Biochemist: The target is a DUF4431 domain-containing protein from Betaproteobacteria: MGIRIRVLSMSLASLFYLSANATNCLKYEPDVVALTGLLHRATFPGKPNFESVASGDEPETGFYLTLKQRICTQQDSGPDRQGHDSVNEVQLVLTPDQYDSLRPQIGKQVALRGQLFSSFTGHHHTDVLLRVTQ

The starting nanobody is: QVQLQESGGGLVQAGGSLRLSCAASGRISSNYDMGWYRQAPGKERELVATIYSDGTTKYADSVRGRFTIARDNAKNTVYLQMNSLNPEDTAVYYCNAEEILGDGALFGPYWGQGTQVTVSS

Folding the sequences together gives this model.
């Protein structure tokens, strides 16, 4: 009585949720995406070891977007295209002009457009990064 | 923007040597890091070697002691000297360049088009 009815209902709903989530995940470059979130600074360890400022690594201060809504990304081929299921923060890759334009917006909610890639060097301090285009 | 041009790939017998070059052109500062990645058929692209702007180097374990990365800042060029090649080194080799400044990264990462290295037994 309950097993077949529960199994059919769970399978159909689970299948729809899994399919929708898989097809709704954002693609990496060259796809352009729009992300909204809190713009802020953060500092992470840089060269030579990318492990600890207290141990002598250079501090790297950059801009980050804490996302209003979590995203997922689709797995693709390459070290810069690894899929991630739940991303709530992205490091921004900016030109000098973009940096100057965004600096007054620190602490505010902003909407940014750009292309995604996944972390693959020690300079990449979030799982997914946004190369800002506009 | 920045363009990366790889060269120096080809066919070589096991035990042989090759030297890959990657020349950067366009707007790139002297503070960039450069690296070599490779992708064998049916495998993911993997790191081979990195040279940072301060001259520090890192190597994958599979190539340590056989491969040497070096840079010529005057030419904006990085080299990968590959010695004692074996068939497992057969892959397309990609150059990558990146600069992340403390105030939010300016350039890259950028990829070259790749150059084929084939090591015959």
């Amino acid at each position: 009585m309950g097993i077949r009815i529960r199994v059919l209902s769970m399978s159909l709903a689970s299948l729809f949720y899994l399919s929708a989530n898989a097809t709704n995940c954002l693609k990496y470059e060259p796809d352009v995406v729009a992300l909204t979130g809190l713009l802020h600074r953060a500092t992470f360890p840089g060269k030579p070891n990318f492990e600890s400022v207290a141990s002598g690594d250079e501090p790297e201060t950059g801009f980050y977007l804490t996302l209003k809504q979590r995203i997922c990304t689709q797995q693709d081929s390459g070290p810069d295209r690894q899929g991630h299921d739940s991303v709530n923060e992205v490091q921004l890759v900016l030109t000098p002009d973009q940096y100057d334009s965004l600096r007054p917006q620190i602490g505010k909610q902003v909407a940014l457009r750009g292309q995604l890639f996944s972390s693959f060097t020690g300079h990449h301090h979030t799982d997914v990064l946004l190369r800002v285009t506009q | 923007q920045v363009q990366l041009q790889e060269s120096g790939g080809g066919l070589v017998q096991a035990g042989g040597s090759l030297r890959l070059s990657c020349a950067a052109s366009g707007r790139i500062s002297s503070n960039y890091d450069m690296g070599w990645y490779r992708q064998a058929p049916g495998k993911e692209r993997e790191l081979v070697a990195t040279i940072y702007s301060d001259g520090t180097t890192k190597y994958a374990d599979s190539v340590r002691g056989r491969f040497t990365i070096a840079r010529d800042n005057a030419k904006n060029t990085v080299y990968l000297q590959m010695n004692s090649l074996n068939p497992e080194d057969t892959a397309v080799y990609y150059c990558n360049a990146e600069e992340i400044l403390g105030d939010g990264a300016l350039f890259g990462p950028y990829w070259g088009q790749g150059t084929q290295v084939t090591v015959s037994s």

Structural biologist: Every structure and outcome here is a computed prediction, not a laboratory measurement.

Biochemist: What do Tyr52Trp, Gly104Ser and Leu106Ala do together in the nanobody?

Structural biologist: The variant ranks worse. Originally, Tyr52 in CDR2 rests against target Lys47 and Phe50, while in CDR3 Gly104 makes a backbone hydrogen bond with target Thr61 and Leu106 grazes target Leu94. The variant cannot be placed reliably, so contacts don't explain the loss.

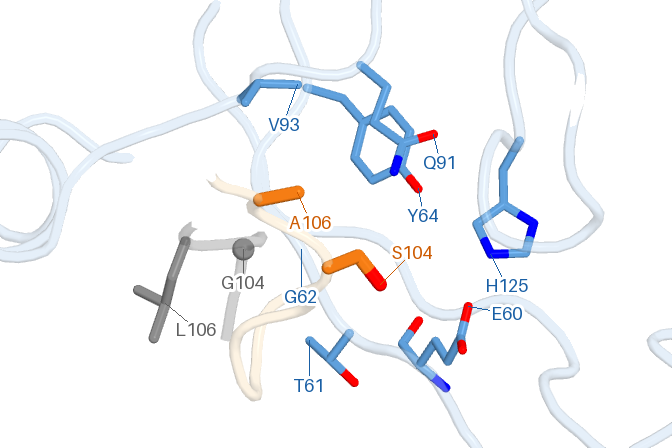
Gly104Ser and Leu106Ala, with old side chains gray, new ones orange and target residues, including Thr61 and Val93, blue. These views use one predicted model apiece and draw its polar contacts as dashes; only those that persist from model to model count as bonds in the text.

Biochemist: What about Asp54Gln in CDR2?

Structural biologist: It ranks about the same. Aspartate only brushes target Lys47, whereas glutamine settles against it, and binder Thr56 meets target Pro48. The added contact brings no clear benefit.

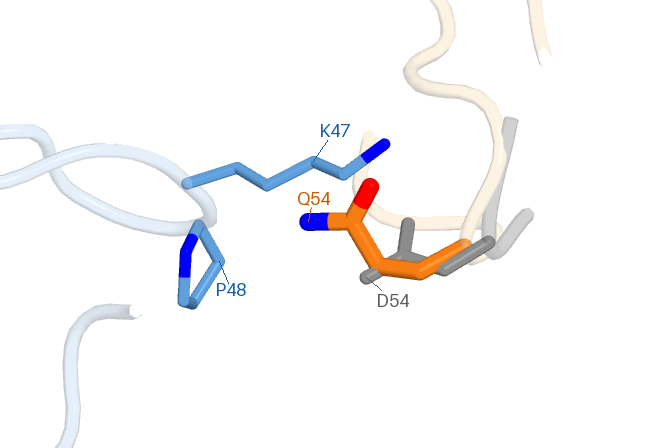
Asp54Gln beside target Lys47 and Pro48.

Biochemist: And Leu101Phe in CDR3?

Structural biologist: Predicted binding is essentially unchanged. Leucine has no consistent partner, while the ring reaches target Tyr99 and binder Leu106 gains a backbone bond to target Leu94. Why these don't help is unclear.

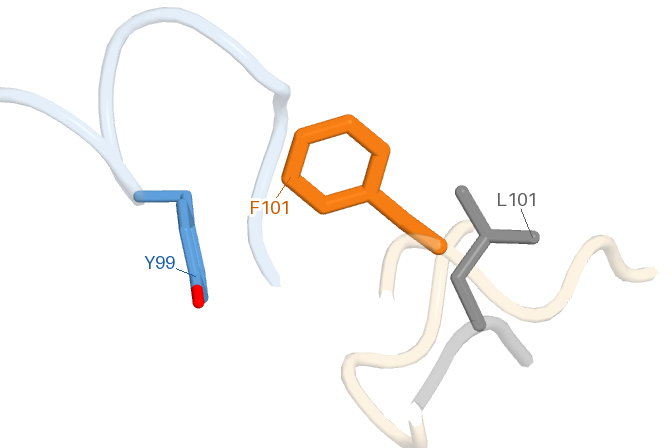
Leu101Phe with target Tyr99.

Biochemist: How does Asp103Phe fare?

Structural biologist: It ranks level with the baseline. Both side chains lie against target Tyr99, suggesting that this CDR3 contact tolerates very different chemistry.

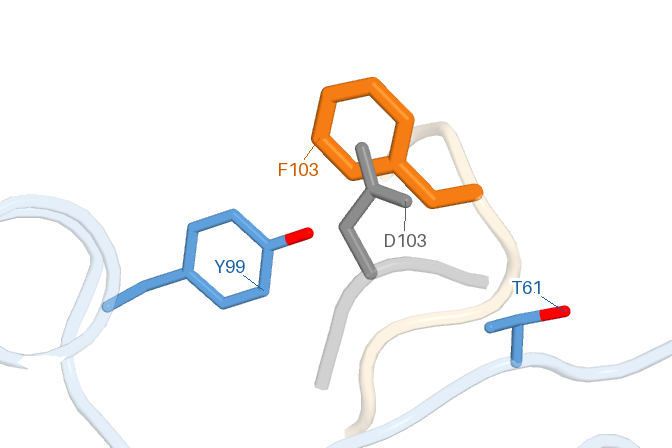
Asp103Phe near target Thr61 and Tyr99.

Biochemist: And Gly102Arg, next door?

Structural biologist: The modelled interaction holds steady, so the starting design remains the baseline. Neither residue keeps a target contact, so the charge presumably finds no partner. Binder Leu106 again gains its backbone bond to target Leu94.

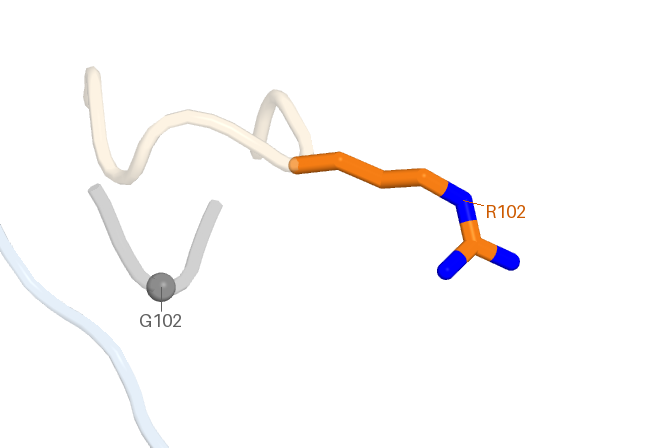
Gly102Arg, with the old binder laid onto the new pose and no target residue close enough to draw.

Biochemist: What happens with Tyr52Val, Ala105Gly and Pro109Val?

Structural biologist: There is a large predicted gain, and this becomes the baseline. Val52 keeps target Lys47 and Phe50 and adds Pro48. Where Ala105 skimmed target Leu94, Gly105 bonds backbone to backbone with target Thr61, taking over from binder Gly104. Pro109 lay against target Phe117 and Phe120; valine keeps Phe120 and forms a backbone hydrogen bond to target Arg131. Binder Thr56, Lys58 and Leu101 also pick up target Pro48, Asn49 and Tyr99, respectively.

Glycine permits unusual backbone angles and removing proline frees an amide, so CDR3 may fit more easily, though this variant isolates no single replacement.

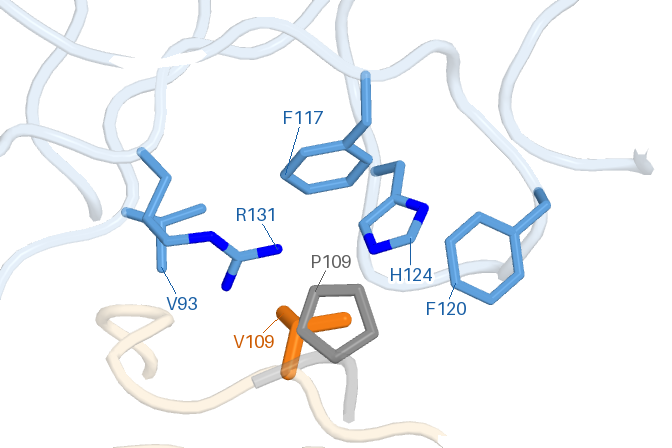
Pro109Val among target Val93, Phe117, Phe120 and Arg131.

Biochemist: What does the reversal, Val52Tyr, do?

Structural biologist: It is predicted to bind better. Tyrosine covers target Lys47, Pro48 and Phe50 as valine does, but adds a hydrogen bond to the Pro48 backbone, plausibly through its hydroxyl. Target Phe120 trades binder Asn96 and Val109 for Arg45, and binder Thr56 leaves target Pro48. The previous gain therefore seems to come from the CDR3 pair. The new baseline carries just Ala105Gly and Pro109Val.

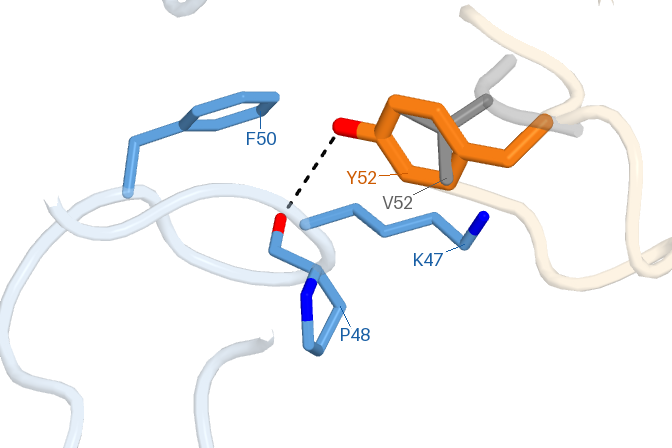
Val52Tyr against target Lys47, Pro48 and Phe50.

Biochemist: How about Val109Ile in CDR3?

Structural biologist: The modelled interaction gets weaker. In this baseline valine sits against target Val93 and Phe117. Isoleucine does too, but loses the backbone bond to target Arg131, perhaps because its extra carbon displaces the loop. Binder Tyr52 also loses its hydrogen bond.

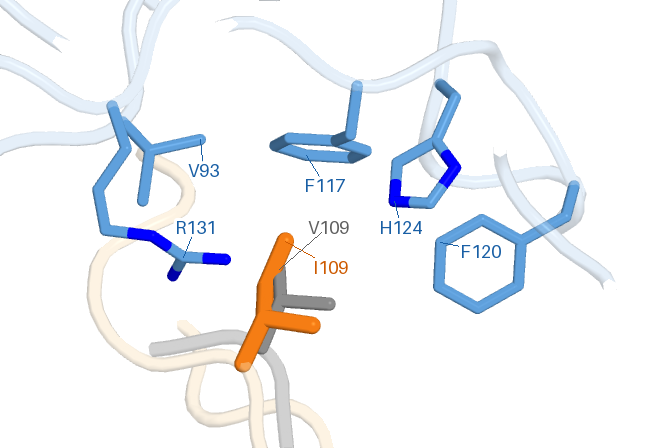
Val109Ile with target Val93, Phe117 and Arg131.

Biochemist: And Leu106Tyr, in the same loop?

Structural biologist: That ranks far worse. Leucine now nestles against target Val93 while its backbone bonds to target Leu94 and Tyr99. Tyrosine instead lies along target Leu94, Thr95, Pro96 and Tyr99 without either bond, suggesting that the ring doesn't fit leucine's place.

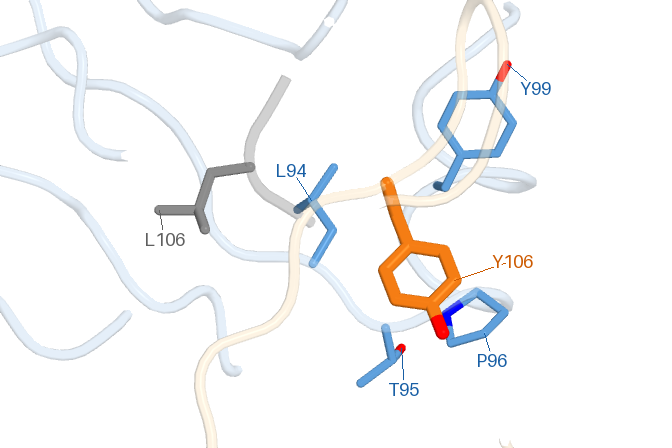
Leu106Tyr near target Leu94, Pro96 and Tyr99, with the old binder laid onto the new pose.

Biochemist: What does Val109Glu bring?

Structural biologist: A predicted loss. Glutamate hydrogen-bonds to target His124 but gives up Val93, Phe117 and Arg131, while binder Glu98 loses that histidine. A charge probably suits this hydrophobic patch poorly, and a new salt bridge from binder Asp103 to target Arg41 doesn't compensate.

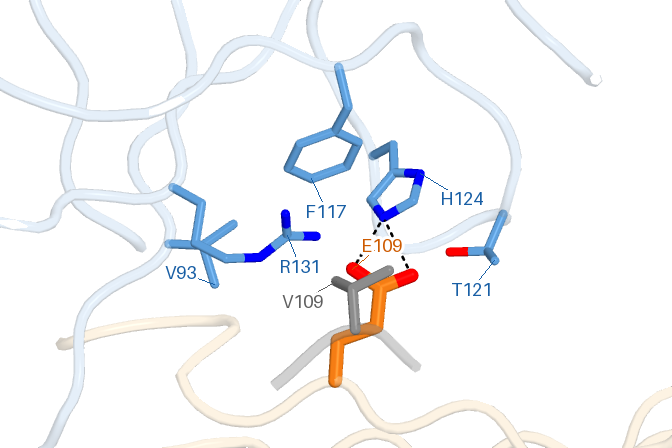
Val109Glu among target Val93, Phe117, His124 and Arg131.

Biochemist: What about Gly104Leu?

Structural biologist: It is computed to be highly unfavorable. Glycine hardly meets target Glu60 and Thr61, whereas leucine leans on target Tyr99 and bonds to it through the backbone. Meanwhile, binder Tyr52 loses target Lys47 and its Pro48 bond, so bulk here may shift the whole nanobody.

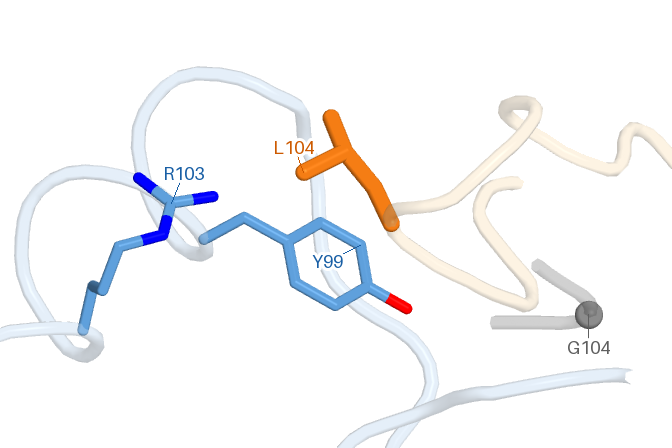
Gly104Leu near target Tyr99 and Arg103, with the old binder laid onto the new pose.

Biochemist: And Leu106Thr?

Structural biologist: The modelled interaction gets much weaker. Threonine still touches target Val93, but both backbone bonds, to target Leu94 and Tyr99, disappear. A short, polar, branched side chain may seat the loop poorly.

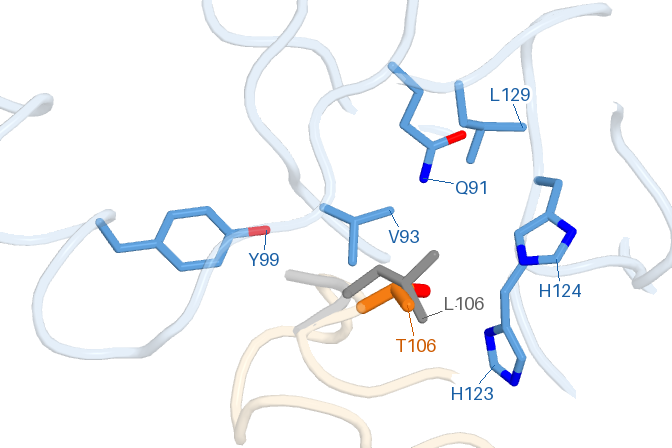
Leu106Thr with target Gln91, Val93 and Tyr99.

Biochemist: How does Leu106Asn compare with the baseline?

Structural biologist: It is predicted to bind far worse. Asparagine retains the bond to target Leu94 but loses Val93 and Tyr99. Since it is roughly leucine's shape, hydrophobic character seems to matter.

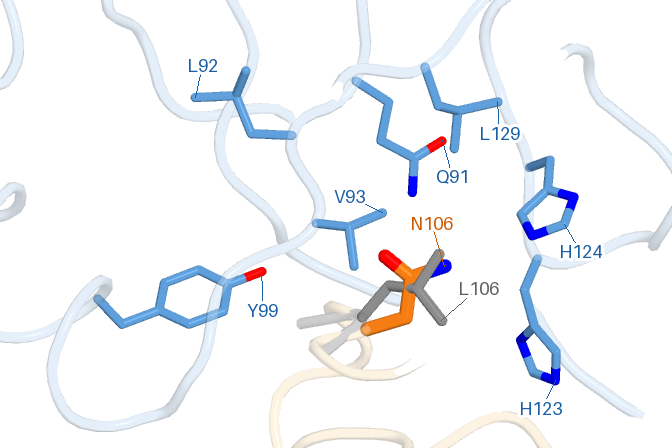
Leu106Asn near target Val93, Tyr99 and Leu129.

Biochemist: What of Leu101Trp, Leu106Ser and Val109Ile together?

Structural biologist: They give a large predicted loss. Trp101 keeps leucine's contacts with target Pro96 and Tyr99, but Ser106 scarcely reaches target Val93, Leu94 and Tyr99. Ile109 swaps target Val93 for Phe120 and loses the Arg131 bond. The single variants cast suspicion on binder positions 106 and 109; tryptophan's effect can't be separated.

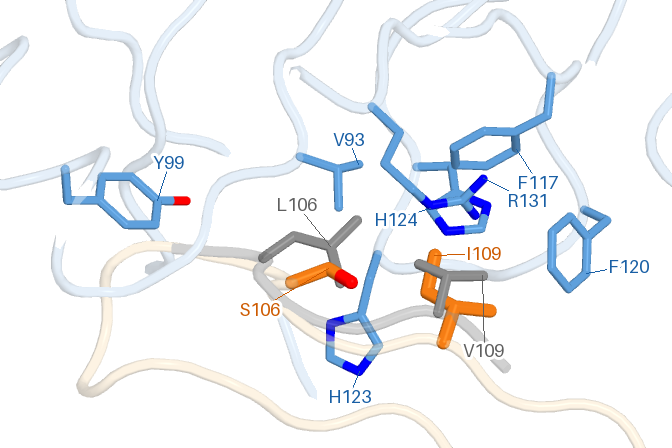
Leu106Ser and Val109Ile among target Val93, Tyr99, Phe117 and Phe120.

Biochemist: And Gly105Ile?

Structural biologist: It ranks about even and isn't kept. Glycine's backbone bond to target Thr61 gives way to packing against target Gly62, Phe63, Leu94 and Tyr99, while binder Leu106 loses its Tyr99 bond. Hydrophobic contact may offset the missing bonds.

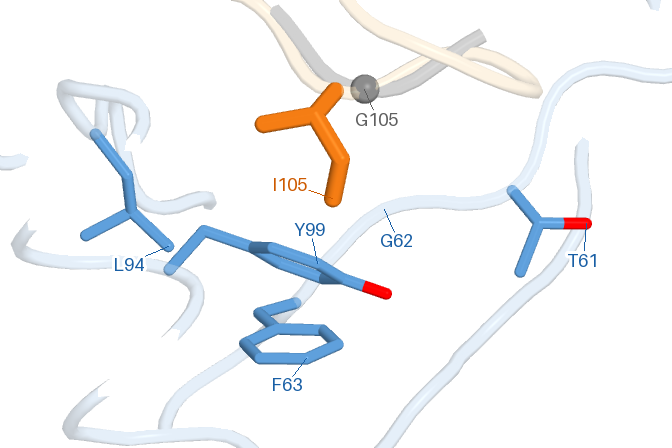
Gly105Ile beside target Thr61, Phe63, Leu94 and Tyr99.

Biochemist: What happens with Gly104Asp?

Structural biologist: The variant ranks worse. Unlike glycine, aspartate presses against target Tyr99, and it comes near target Asp100, where like charges probably repel. Binder Asp103 and Gly105 both lose their backbone bonds to target Thr61.

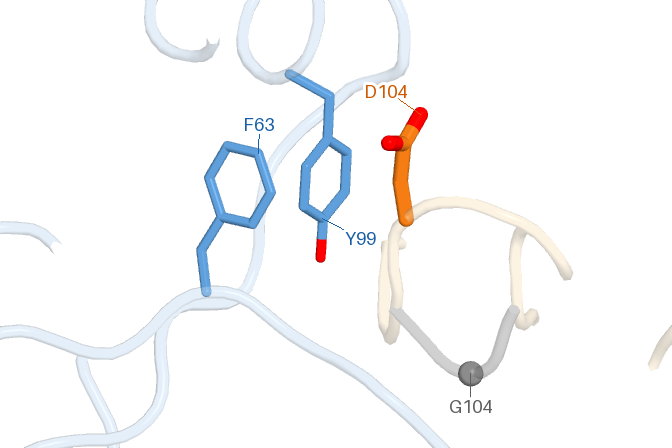
Gly104Asp near target Phe63 and Tyr99, with the old binder laid onto the new pose.

Biochemist: How about Leu106Phe?

Structural biologist: It is computed to be strongly unfavorable. The ring contacts target Gln91, Val93, His124 and Leu129, yet leucine's backbone bonds vanish, and binder Tyr52 loses target Lys47 and its Pro48 bond. Hydrophobicity apparently isn't enough without a matching shape.

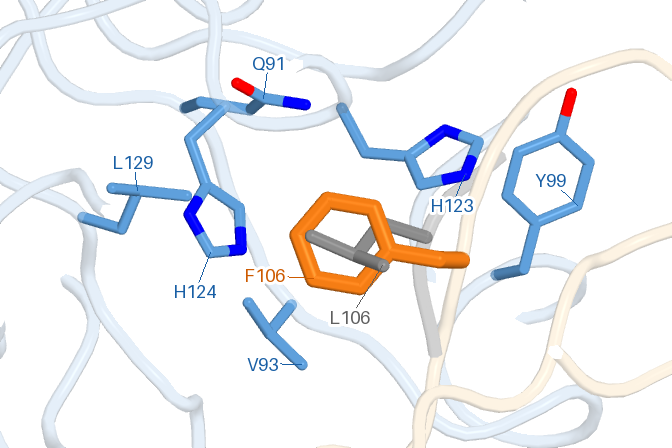
Leu106Phe among target Gln91, Val93, His124 and Leu129.

Biochemist: And Glu98Leu, Ile100Leu and Phe107Ala, all in CDR3?

Structural biologist: That combination ranks much worse. Leu98 still touches target Thr121 but cannot make glutamate's hydrogen bonds to Thr121 and His124. Leu100 preserves the contact with target His123. Ala107 gives up the ring's contact with target Pro96 and only brushes Val93 and Leu94. Lost bonds and lost packing could both contribute.

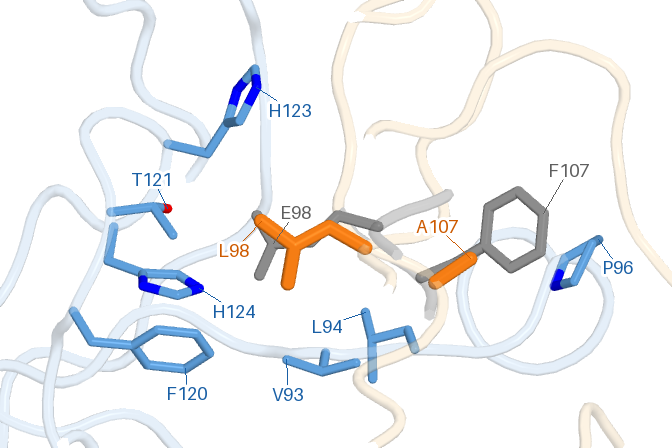
Glu98Leu and Phe107Ala with target Pro96, Thr121 and His124.

Biochemist: Which design comes out best overall?

Structural biologist: The one carrying Ala105Gly and Pro109Val, which ranks far better than the start and has a confidently predicted interface: QVQLQESGGGLVQAGGSLRLSCAASGRISSNYDMGWYRQAPGKERELVATIYSDGTTKYADSVRGRFTIARDNAKNTVYLQMNSLNPEDTAVYYCNAEEILGDGGLFGVYWGQGTQVTVSS

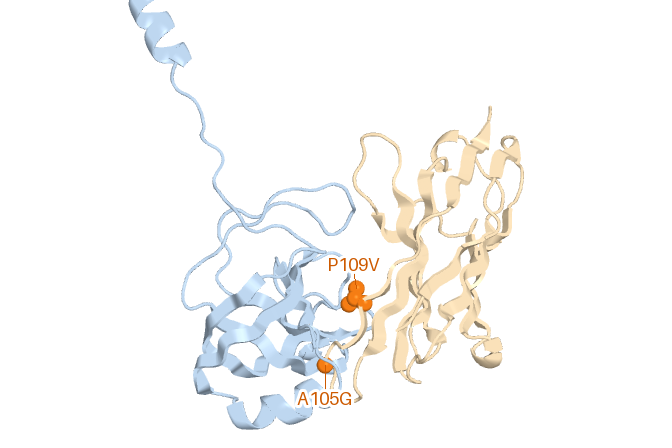
The final complex, with the target pale blue, the binder pale orange and side chains that differ from the start as orange spheres.

Biochemist: So what does this target want from a binder?

Structural biologist: The predictions favor a CDR3 whose backbone can bond to target Thr61, Leu94, Tyr99 and Arg131. On the binder, that means leucine at 106, against target Val93, and compact, hydrophobic valine at 109. Glycine is preferred at 104, while 105 accepts glycine or isoleucine. In CDR2, Tyr52 offers both a ring and a hydrogen bond.

The favored design also keeps binder Glu98 bonded to target Thr121 and His124, binder Phe107 on target Pro96, and framework Tyr37, Arg45 and Trp111 around target Phe120, though none is tested alone. Single replacements at binder 54 and 101 to 103 make little difference in the starting design. The predictions disfavor aromatic or small polar residues at binder 106, bulk or negative charge at 104, and a larger or acidic side chain at 109.